# Nanobody substitutions at a helical face of Endonuclease III

An arginine projects from a helix of our target, the DNA repair enzyme Endonuclease III. Its charged tip sits on a long hydrocarbon stem, so it offers a binder both polar chemistry and a surface for aromatic rings to lie against.

Target sequence: MFADELISCLREMYPGGYSHTCRDPFYMLVSTVLSQRTRDEVTIPATKRLFAVYDTPRKMAEADAEDIQALIRDVGFYRVKARRIVEISRIILQDYGGVVPNSMEELLRLPGVGRKTANCVLGYAYEQDVIAVDTHVHRISNRLGLVKTSGPDETEKELEKVVPKDAWKDVNGLMVLFGQSICRPTSPRCEECRLKAICPRIL

Starting nanobody: QLQLVESGGGLVQAGGSLRLSCTASGSEPPDGWFRQGPGKEREFVANIDEEYDSIYYVDSVKGRFTISRDNAKNTLYLQMNSLKSEDTAVYYCAAFEREYPTLTFHWGKGTRVTVSS

Co-folded model of the target and the binder:
């Protein structure tokens, strides 16, 4: 199947894979919220600083948002994100017994949490069979002709039809790496692409 | 299995300087400094992530403290200049261990810095 060959090729290109070295659901949720519109080289160190001080929903819920801001000032939209993670943490503590919810419906009720963030938590932290679709996954899936869609939510559903279920958790990480290095949003490096022989280049 | 050993603390007059060191014995390099003053909670001072070229300081030490790393020696440094009495604290180095499924910060035993007026 074309999707099988594609995933296999991406695994060969990125043999270390996309490494999430911490799979704590609360860490994953907060780090993914902080990563919205912010590069990994800023988000990853900032999340480490934050969790050195506030490593549980209770500690985060009890924090003053200004104290959180001081730890994450280099993160894009840090004032809004600080208030958001305090609010999220209060809801987790009060409504879910301090345990991050493990369903799409419950995660989507958290302020500032959309389907991509929820799928990252469900897939990476809870190891559920889901596909997290960001702009890289959406762009690349359409360029390769795996799907013909207009938005990430449609792409998520269509990828579930064509990708083998045992590969769903690899899609996001591999396509993020591929999209950052080769199949970039602008000026894709198609001459260097190992998939160029089978890629229809649907730009 | 990761052990962090701080050194370089001591007694210094206000306006003086000290250089702290932290050597790691494991696979995770140290990447941050924290401190705990008398009667206070432990607070963040500075961190460095060489992979991402990221250095960050708390506002109260910015311009006075410099964090650096020597990868050959697996050692993290904190150069502390223009020391003030409020800098008096036990200074801890930290390493973040990001191995599934653990979320763990490793702390050294600390080195005492006392700034006299």
């Amino acid at each position: 199947m074309f999707a099988d060959e594609l995933i296999s090729c991406l695994r060969e290109m990125y043999p270390g894979g996309y490494s999430h070295t911490c799979r704590d659901p609360f860490y994953m949720l907060v780090s993914t919220v902080l990563s919205q519109r912010t590069r990994d080289e800023v988000t990853i160190p900032a999340t480490k600083r934050l969790f050195a001080v506030y490593d549980t929903p209770r500690k985060m819920a009890e924090a003053d948002a200004e104290d959180i801001q001081a730890l994450i000032r280099d993160v894009g939209f840090y004032r809004v994100k600080a208030r958001r993670i305090v609010e999220i943490s209060r809801i987790i503590l009060q409504d879910y017994g301090g345990v991050v919810p493990n369903s799409m419906e419950e995660l989507l009720r958290l302020p500032g949490v959309g389907r991509k963030t929820a799928n990252c938590v469900l897939g990476y932290a809870y190891e559920q069979d889901v596909i997290a679709v960001d702009t890289h996954v959406h762009r690349i899936s359409n360029r390769l002709g795996l799907v013909k869609t207009s938005g990430p939510d449609e792409t998520e559903k269509e990828l579930e039809k064509v990708v083998p279920k045992d590969a769903w958790k690899d899609v996001n990480g591999l396509m993020v790496l591929f999209g950052q290095s080769i199949c970039r949003p602008t000026s894709p490096r198609c001459e260097e692409c190992r998939l160029k022989a089978i890629c229809p280049r649907i730009l | 299995q990761l052990q962090l050993v701080e050194s370089g603390g001591g007694l210094v007059q206000a306006g003086g300087s000290l250089r702290l060191s932290c050597t790691a014995s494991g696979s995770e390099p140290p990447d941050g400094w924290f401190r705990q003053g008398p009667g206070k909670e432990r607070e963040f001072v500075a961190n460095i992530d060489e992979e991402y070229d990221s250095i960050y300081y708390v506002d109260s030490v910015k311009g006075r403290f410099t964090i650096s790393r020597d990868n050959a020696k697996n050692t993290l440094y904190l150069q502390m200049n223009s020391l003030k009495s409020e800098d008096t604290a036990v200074y801890y180095c930290a390493a973040f261990e990001r191995e599934y499924p653990t979320l763990t910060f490793h702390w050294g035993k600390g080195t005492r810095v006392t700034v006299s007026s």

Numbering runs sequentially along each chain and follows no antibody scheme. The arginine is target R49, met at the start by binder F44, N47 and Y56. All structures here are computed, and each effect on binding is a judgment from a model's rating of the interface, with nothing measured.

Each candidate makes substitutions in the reference, the best binder so far, and is compared with it.

## S54->E and F105->W

With S54->E and F105->W, the candidate comes out behind in the prediction. In the reference, binder S54 lies against target P45, and binder F105 against target K48, F51 and A52. Both replacements are larger and might crowd the helix, but the model cannot place this candidate reliably.

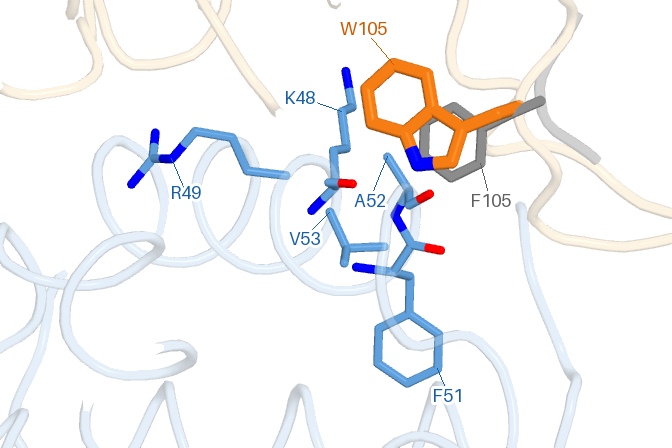
F105->W is overlaid on the reference pose, with the old side chain gray, the new one orange and target residues, including K48, F51 and A52, blue. The close-ups each come from a single predicted structure, whose polar contacts are dashed; the text follows the consensus of the predictions, so the two can differ.

## N47->S, R98->V and F105->D

The combination of N47->S, R98->V and F105->D is predicted to bind more weakly. Valine removes a positive charge near target K48, while aspartate brings a negative one to the nonpolar target F51 and A52. The second change may outweigh the first, though no dependable pose supports that reading.

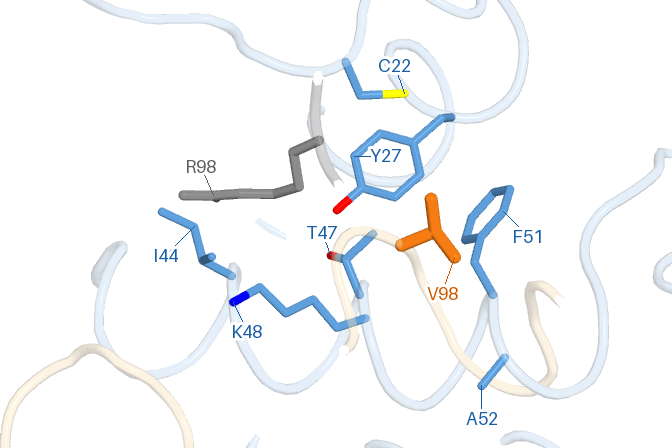
R98->V is laid onto the reference pose near target C22, Y27 and K48.

## Y56->W, R98->T and L103->F

Together, Y56->W, R98->T and L103->F fall behind in the prediction. Binder Y56 normally rests on target R49, L71 and D74 and hydrogen-bonds to the backbone of target A70. Binder L103 fits against target C22, Y27 and F51. Larger rings may fit these places poorly, but the new contacts are uncertain.

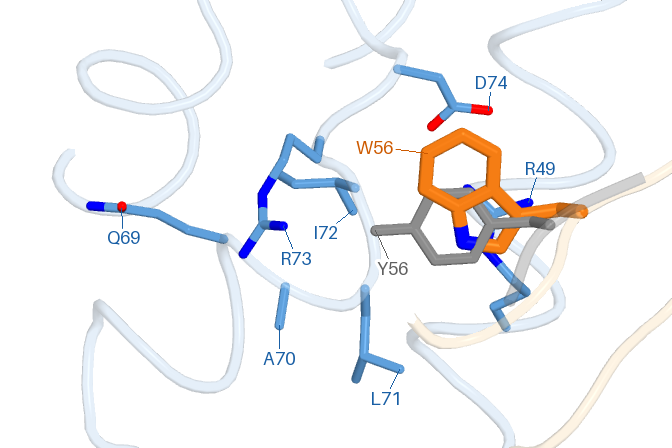
Y56->W is shown beside target R49, A70, L71 and D74.

## Y56->F and F105->D

Pairing Y56->F with F105->D weakens predicted binding. Phenylalanine lacks tyrosine's hydrogen-bonding hydroxyl, and aspartate again replaces a ring at a nonpolar patch. Either could matter, and the modelled complex is too uncertain to say which.

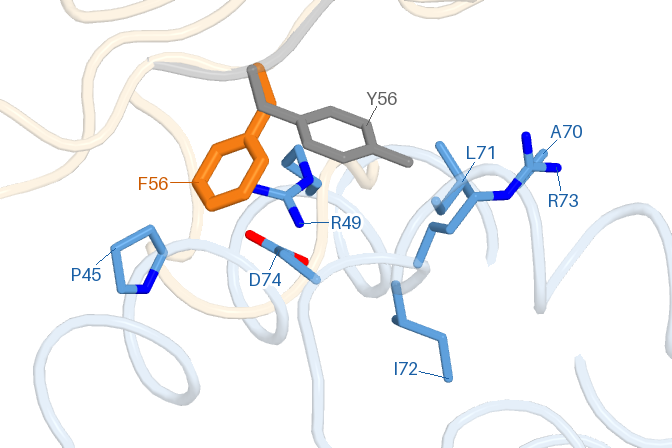
Y56->F is superimposed on the reference pose by target R49, A70 and L71.

## Y56->E, R98->L and L103->F

A candidate carrying Y56->E, R98->L and L103->F trails the reference in the prediction. Glutamate removes a ring from target R49 and could be repelled by target D74. This is inferred from the old contacts, since the candidate has no trustworthy pose.

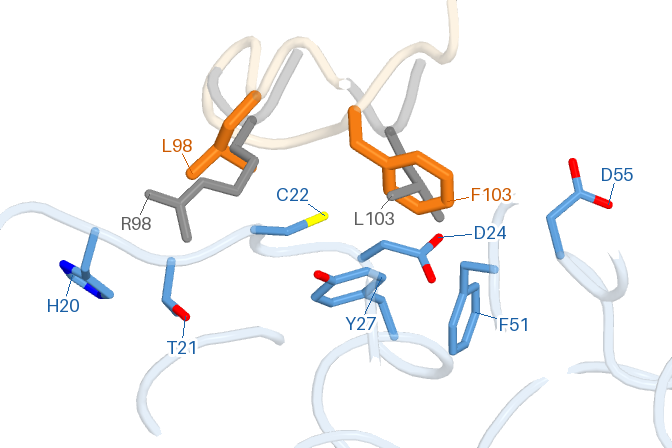
L103->F and R98->L appear with target T21, C22, Y27 and F51.

## N47->S and Y52->S

For N47->S with Y52->S, the prediction is weaker binding. In the reference, binder N47 touches target R49, and binder Y52 spreads over target E41, I44 and P45. Serine is probably too short to cover what that ring covers, although the new arrangement is unresolved.

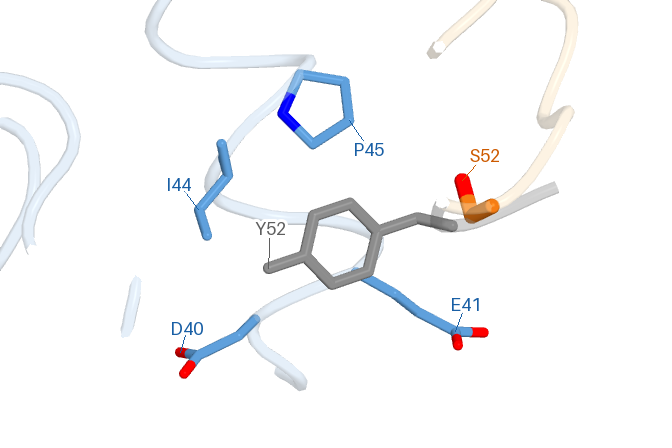
Y52->S is shown against target D40, E41, I44 and P45.

## N47->A and F96->W

N47->A and F96->W leave the candidate behind in the prediction. Alanine offers less surface to target R49, and tryptophan enlarges a ring seated against target Y27 and K48. Without a credible pose, the cause stays open.

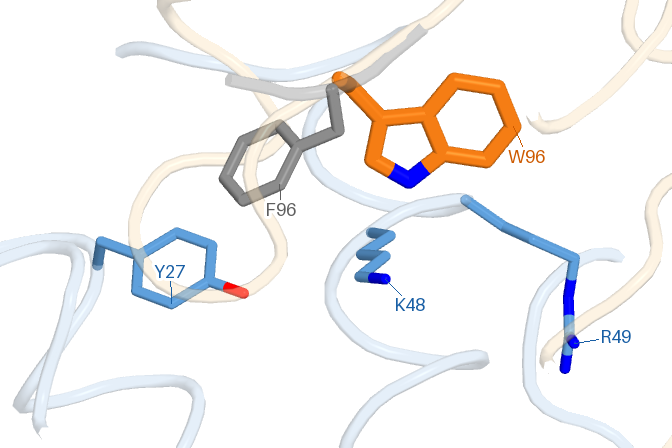
F96->W is placed on the reference pose next to target Y27, K48 and R49.

## Y56->W, Y100->W and L103->I

Combining Y56->W, Y100->W and L103->I is expected to weaken binding. In the reference, binder Y100 leans on target R23 and hydrogen-bonds to target E127. Both tyrosines give up their hydroxyls for bulk, but where the new rings settle is unclear. The starting design remains the reference.

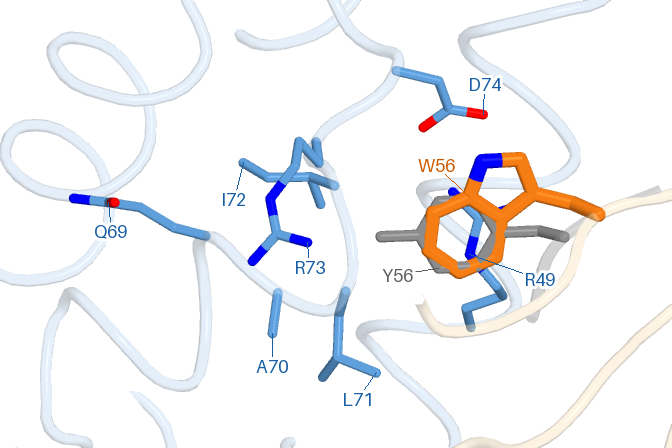
Y56->W is drawn with target R49 and the stretch from Q69 to D74.

## R98->I and P101->G

With R98->I and P101->G, the candidate comes out ahead in the prediction. Binder I98 keeps the contact with target T21, adds target C22 and removes the like charge near target K48. Binder P101 has no steady contact, whereas G101 forms a backbone-to-backbone hydrogen bond with target R23. Binder Y100 stops resting on that arginine.

Glycine supplies flexibility and a backbone NH that proline lacks, which may allow the new bond. Charge relief may help too, but other candidates that neutralize position 98 fall behind, so it guarantees nothing. Both substitutions enter the reference.

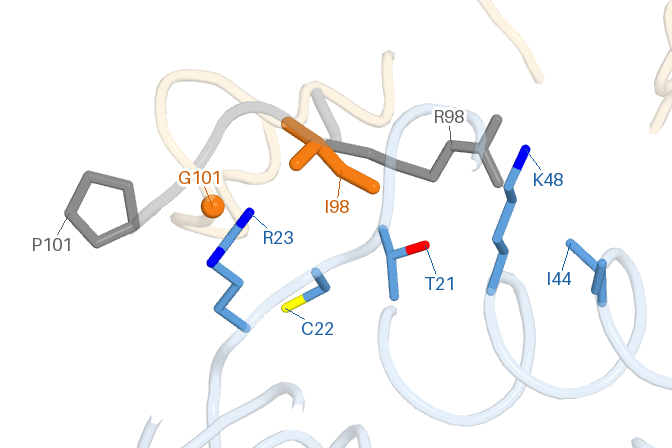
R98->I and P101->G are shown with target T21, C22, R23 and K48.

## Y56->W and F96->Y

Y56->W plus F96->Y is predicted to bind more weakly than the new reference. Binder Y56 now hydrogen-bonds to the backbone at target A70 and R73. Tryptophan keeps the A70 bond, but only leans on R73 and leaves target L71, suggesting a poorer fit. Either ring at binder position 96 touches target K48.

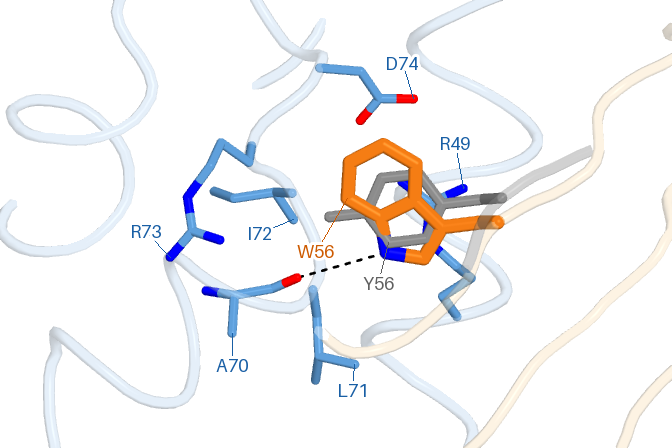
Y56->W appears among target R49, A70, L71 and R73.

## E28->V and D53->G

The candidate with E28->V and D53->G comes out far ahead in the prediction. Neither position touches the target steadily, before or after. Nearby, however, binder E51 and Y52 gain hydrogen bonds to target H20, and Y52 also reaches target D40.

Glycine may let its loop settle closer, and shedding acidic side chains may ease the approach to target D40 and E41. Direct contacts do not explain the gain, and neither substitution can claim it alone. Both are carried forward.

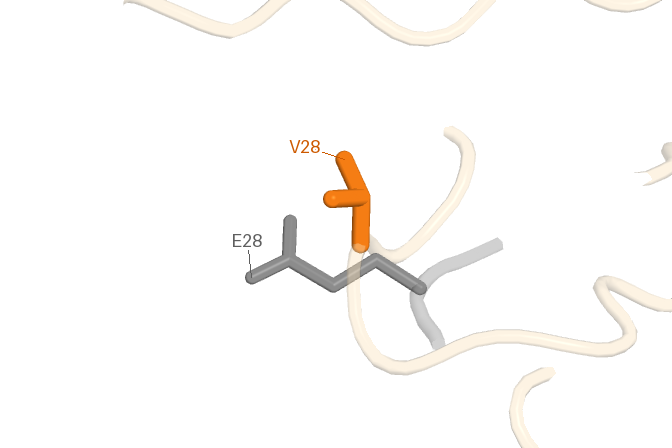
E28->V is shown with no target residue close enough to draw.

## Y56->F, F96->W and G101->V

Predicted binding weakens with Y56->F, F96->W and G101->V. Binder F56 stays on target R49 and D74 but loses the backbone bonds to target A70 and R73, as expected without a hydroxyl. Binder W96 gains a bond to the backbone of target K48, and the backbone pairing with target R23 shifts from binder position 101 to 100. The bonds to target H20 also vanish, so the losses plausibly outweigh the gains.

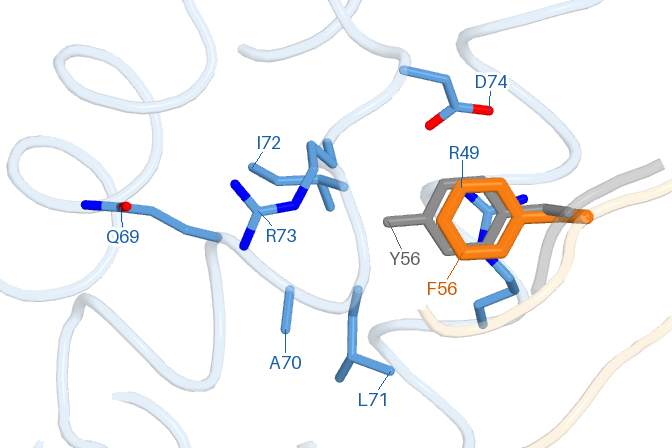
Y56->F is drawn near target R49, A70, R73 and D74.

## Y52->K and F105->K

Y52->K and F105->K put the candidate far behind in the prediction. Binder Y52 bonds to target H20 and covers target D40, E41 and I44, while lysine only grazes E41. Binder K105 gains a salt bridge to target D55 and a bond to the backbone of target F51, but no longer packs against F51. Opposite charges nearby seem a poor exchange for well-seated rings.

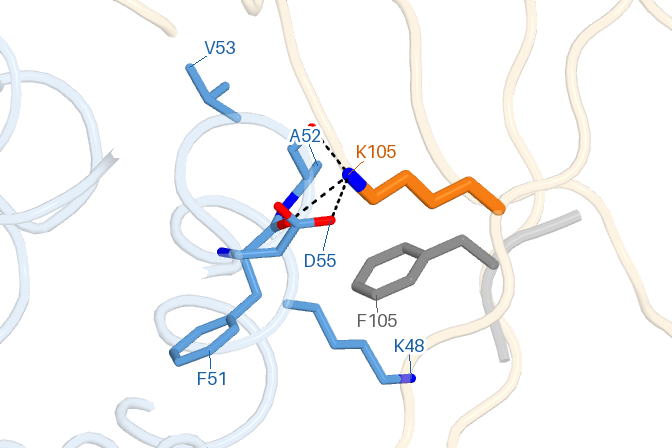
F105->K is shown by target F51, A52 and D55.

## D49->I and F105->L

With D49->I and F105->L, the nanobody is predicted to bind more weakly. Binder position 49 still touches target P45. The smaller L105 retains target A52 but loses target F51, which binder F96 picks up. Binder E51 and S54 also lose hydrogen bonds to target H20 and the target E41 backbone, respectively, so the cost may be spread across the interface.

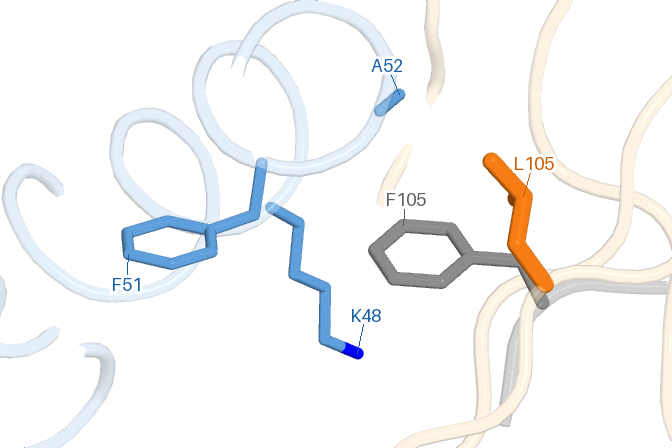
F105->L appears next to target K48, F51 and A52.

## D49->A, Y56->W and T102->L

A large drop in predicted binding follows D49->A, Y56->W and T102->L. Binder A49 still meets target P45, but W56 lacks the tyrosine's backbone bonds to target A70 and R73. Binder L102 loses the threonine's hydrogen bond to target R23, and binder Y52 loses its bond to target H20. A new salt bridge from binder D31 to target K48 apparently cannot compensate.

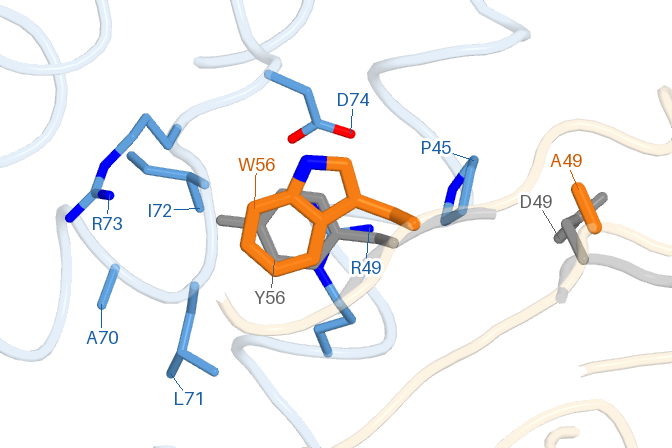
Y56->W and D49->A are drawn with target P45, R49, A70 and R73.

## N47->S, E51->T and Y100->S

The candidate bearing N47->S, E51->T and Y100->S is predicted to bind more tightly. Binder position 47 only brushes the target in either form, and T51 trades a hydrogen bond to target H20 for a light touch. Binder S100 preserves the backbone hydrogen bond with target R23, which evidently needs no ring. Binder F96 gains target Y27 and leaves target A52. These contacts do not clearly explain the improvement. All three substitutions are kept.

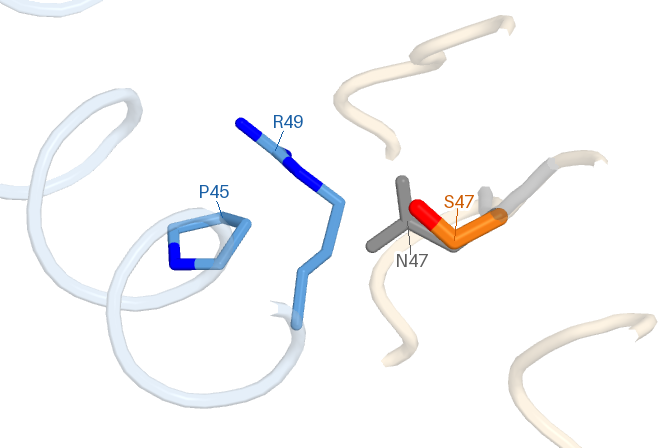
N47->S is shown beside target P45 and R49.

## The resulting design

Best sequence in the series: QLQLVESGGGLVQAGGSLRLSCTASGSVPPDGWFRQGPGKEREFVASIDETYGSIYYVDSVKGRFTISRDNAKNTLYLQMNSLKSEDTAVYYCAAFEIESGTLTFHWGKGTRVTVSS

This design carries E28->V, N47->S, E51->T, D53->G, R98->I, Y100->S and P101->G. It comes out far ahead of the start in the prediction, and its interface is modelled with confidence.

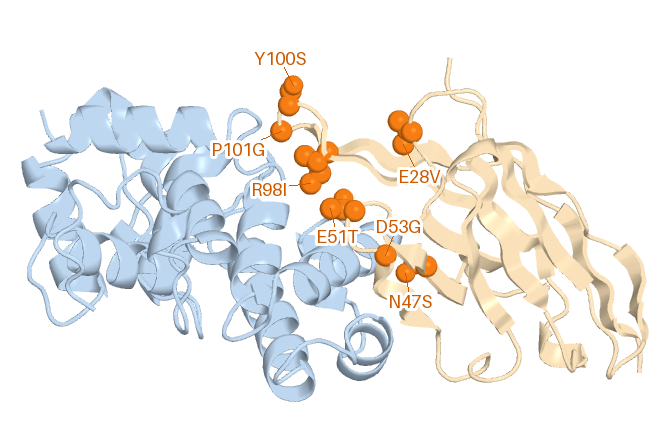
The whole complex shows the target in pale blue and the binder in pale orange, with side chains that differ from the start as orange spheres.

## What this target wants from a binder

The predictions favor aromatic side chains across the target's helices, although no substitution is tested alone. Tyrosine suits places that offer both packing and a hydrogen bond: binder Y52 covers target D40, E41, I44 and P45 while bonding to H20, and binder Y56 lies on target R49 and L71 while bonding to the A70 and R73 backbone. Phenylalanine is favored at binder position 96, against target Y27 and K48, and at 105, against target F51 and A52.

Around these rings, binder D49 and D59 form modelled salt bridges with target K48 and R73, respectively, and the aliphatic binder I98 and L103 meet target Y27. The favored designs also have glycine at binder position 53, beside the tyrosine, and at 101, where the backbone pairs with target R23.

The predictions disfavor candidates that put charges in place of binder rings 52, 56 or 105, enlarge the rings at 56, 96 or 105, shrink those at 52 or 105, or strip the hydroxyl from 56. They favor keeping those rings and using smaller, uncharged side chains at several positions around them.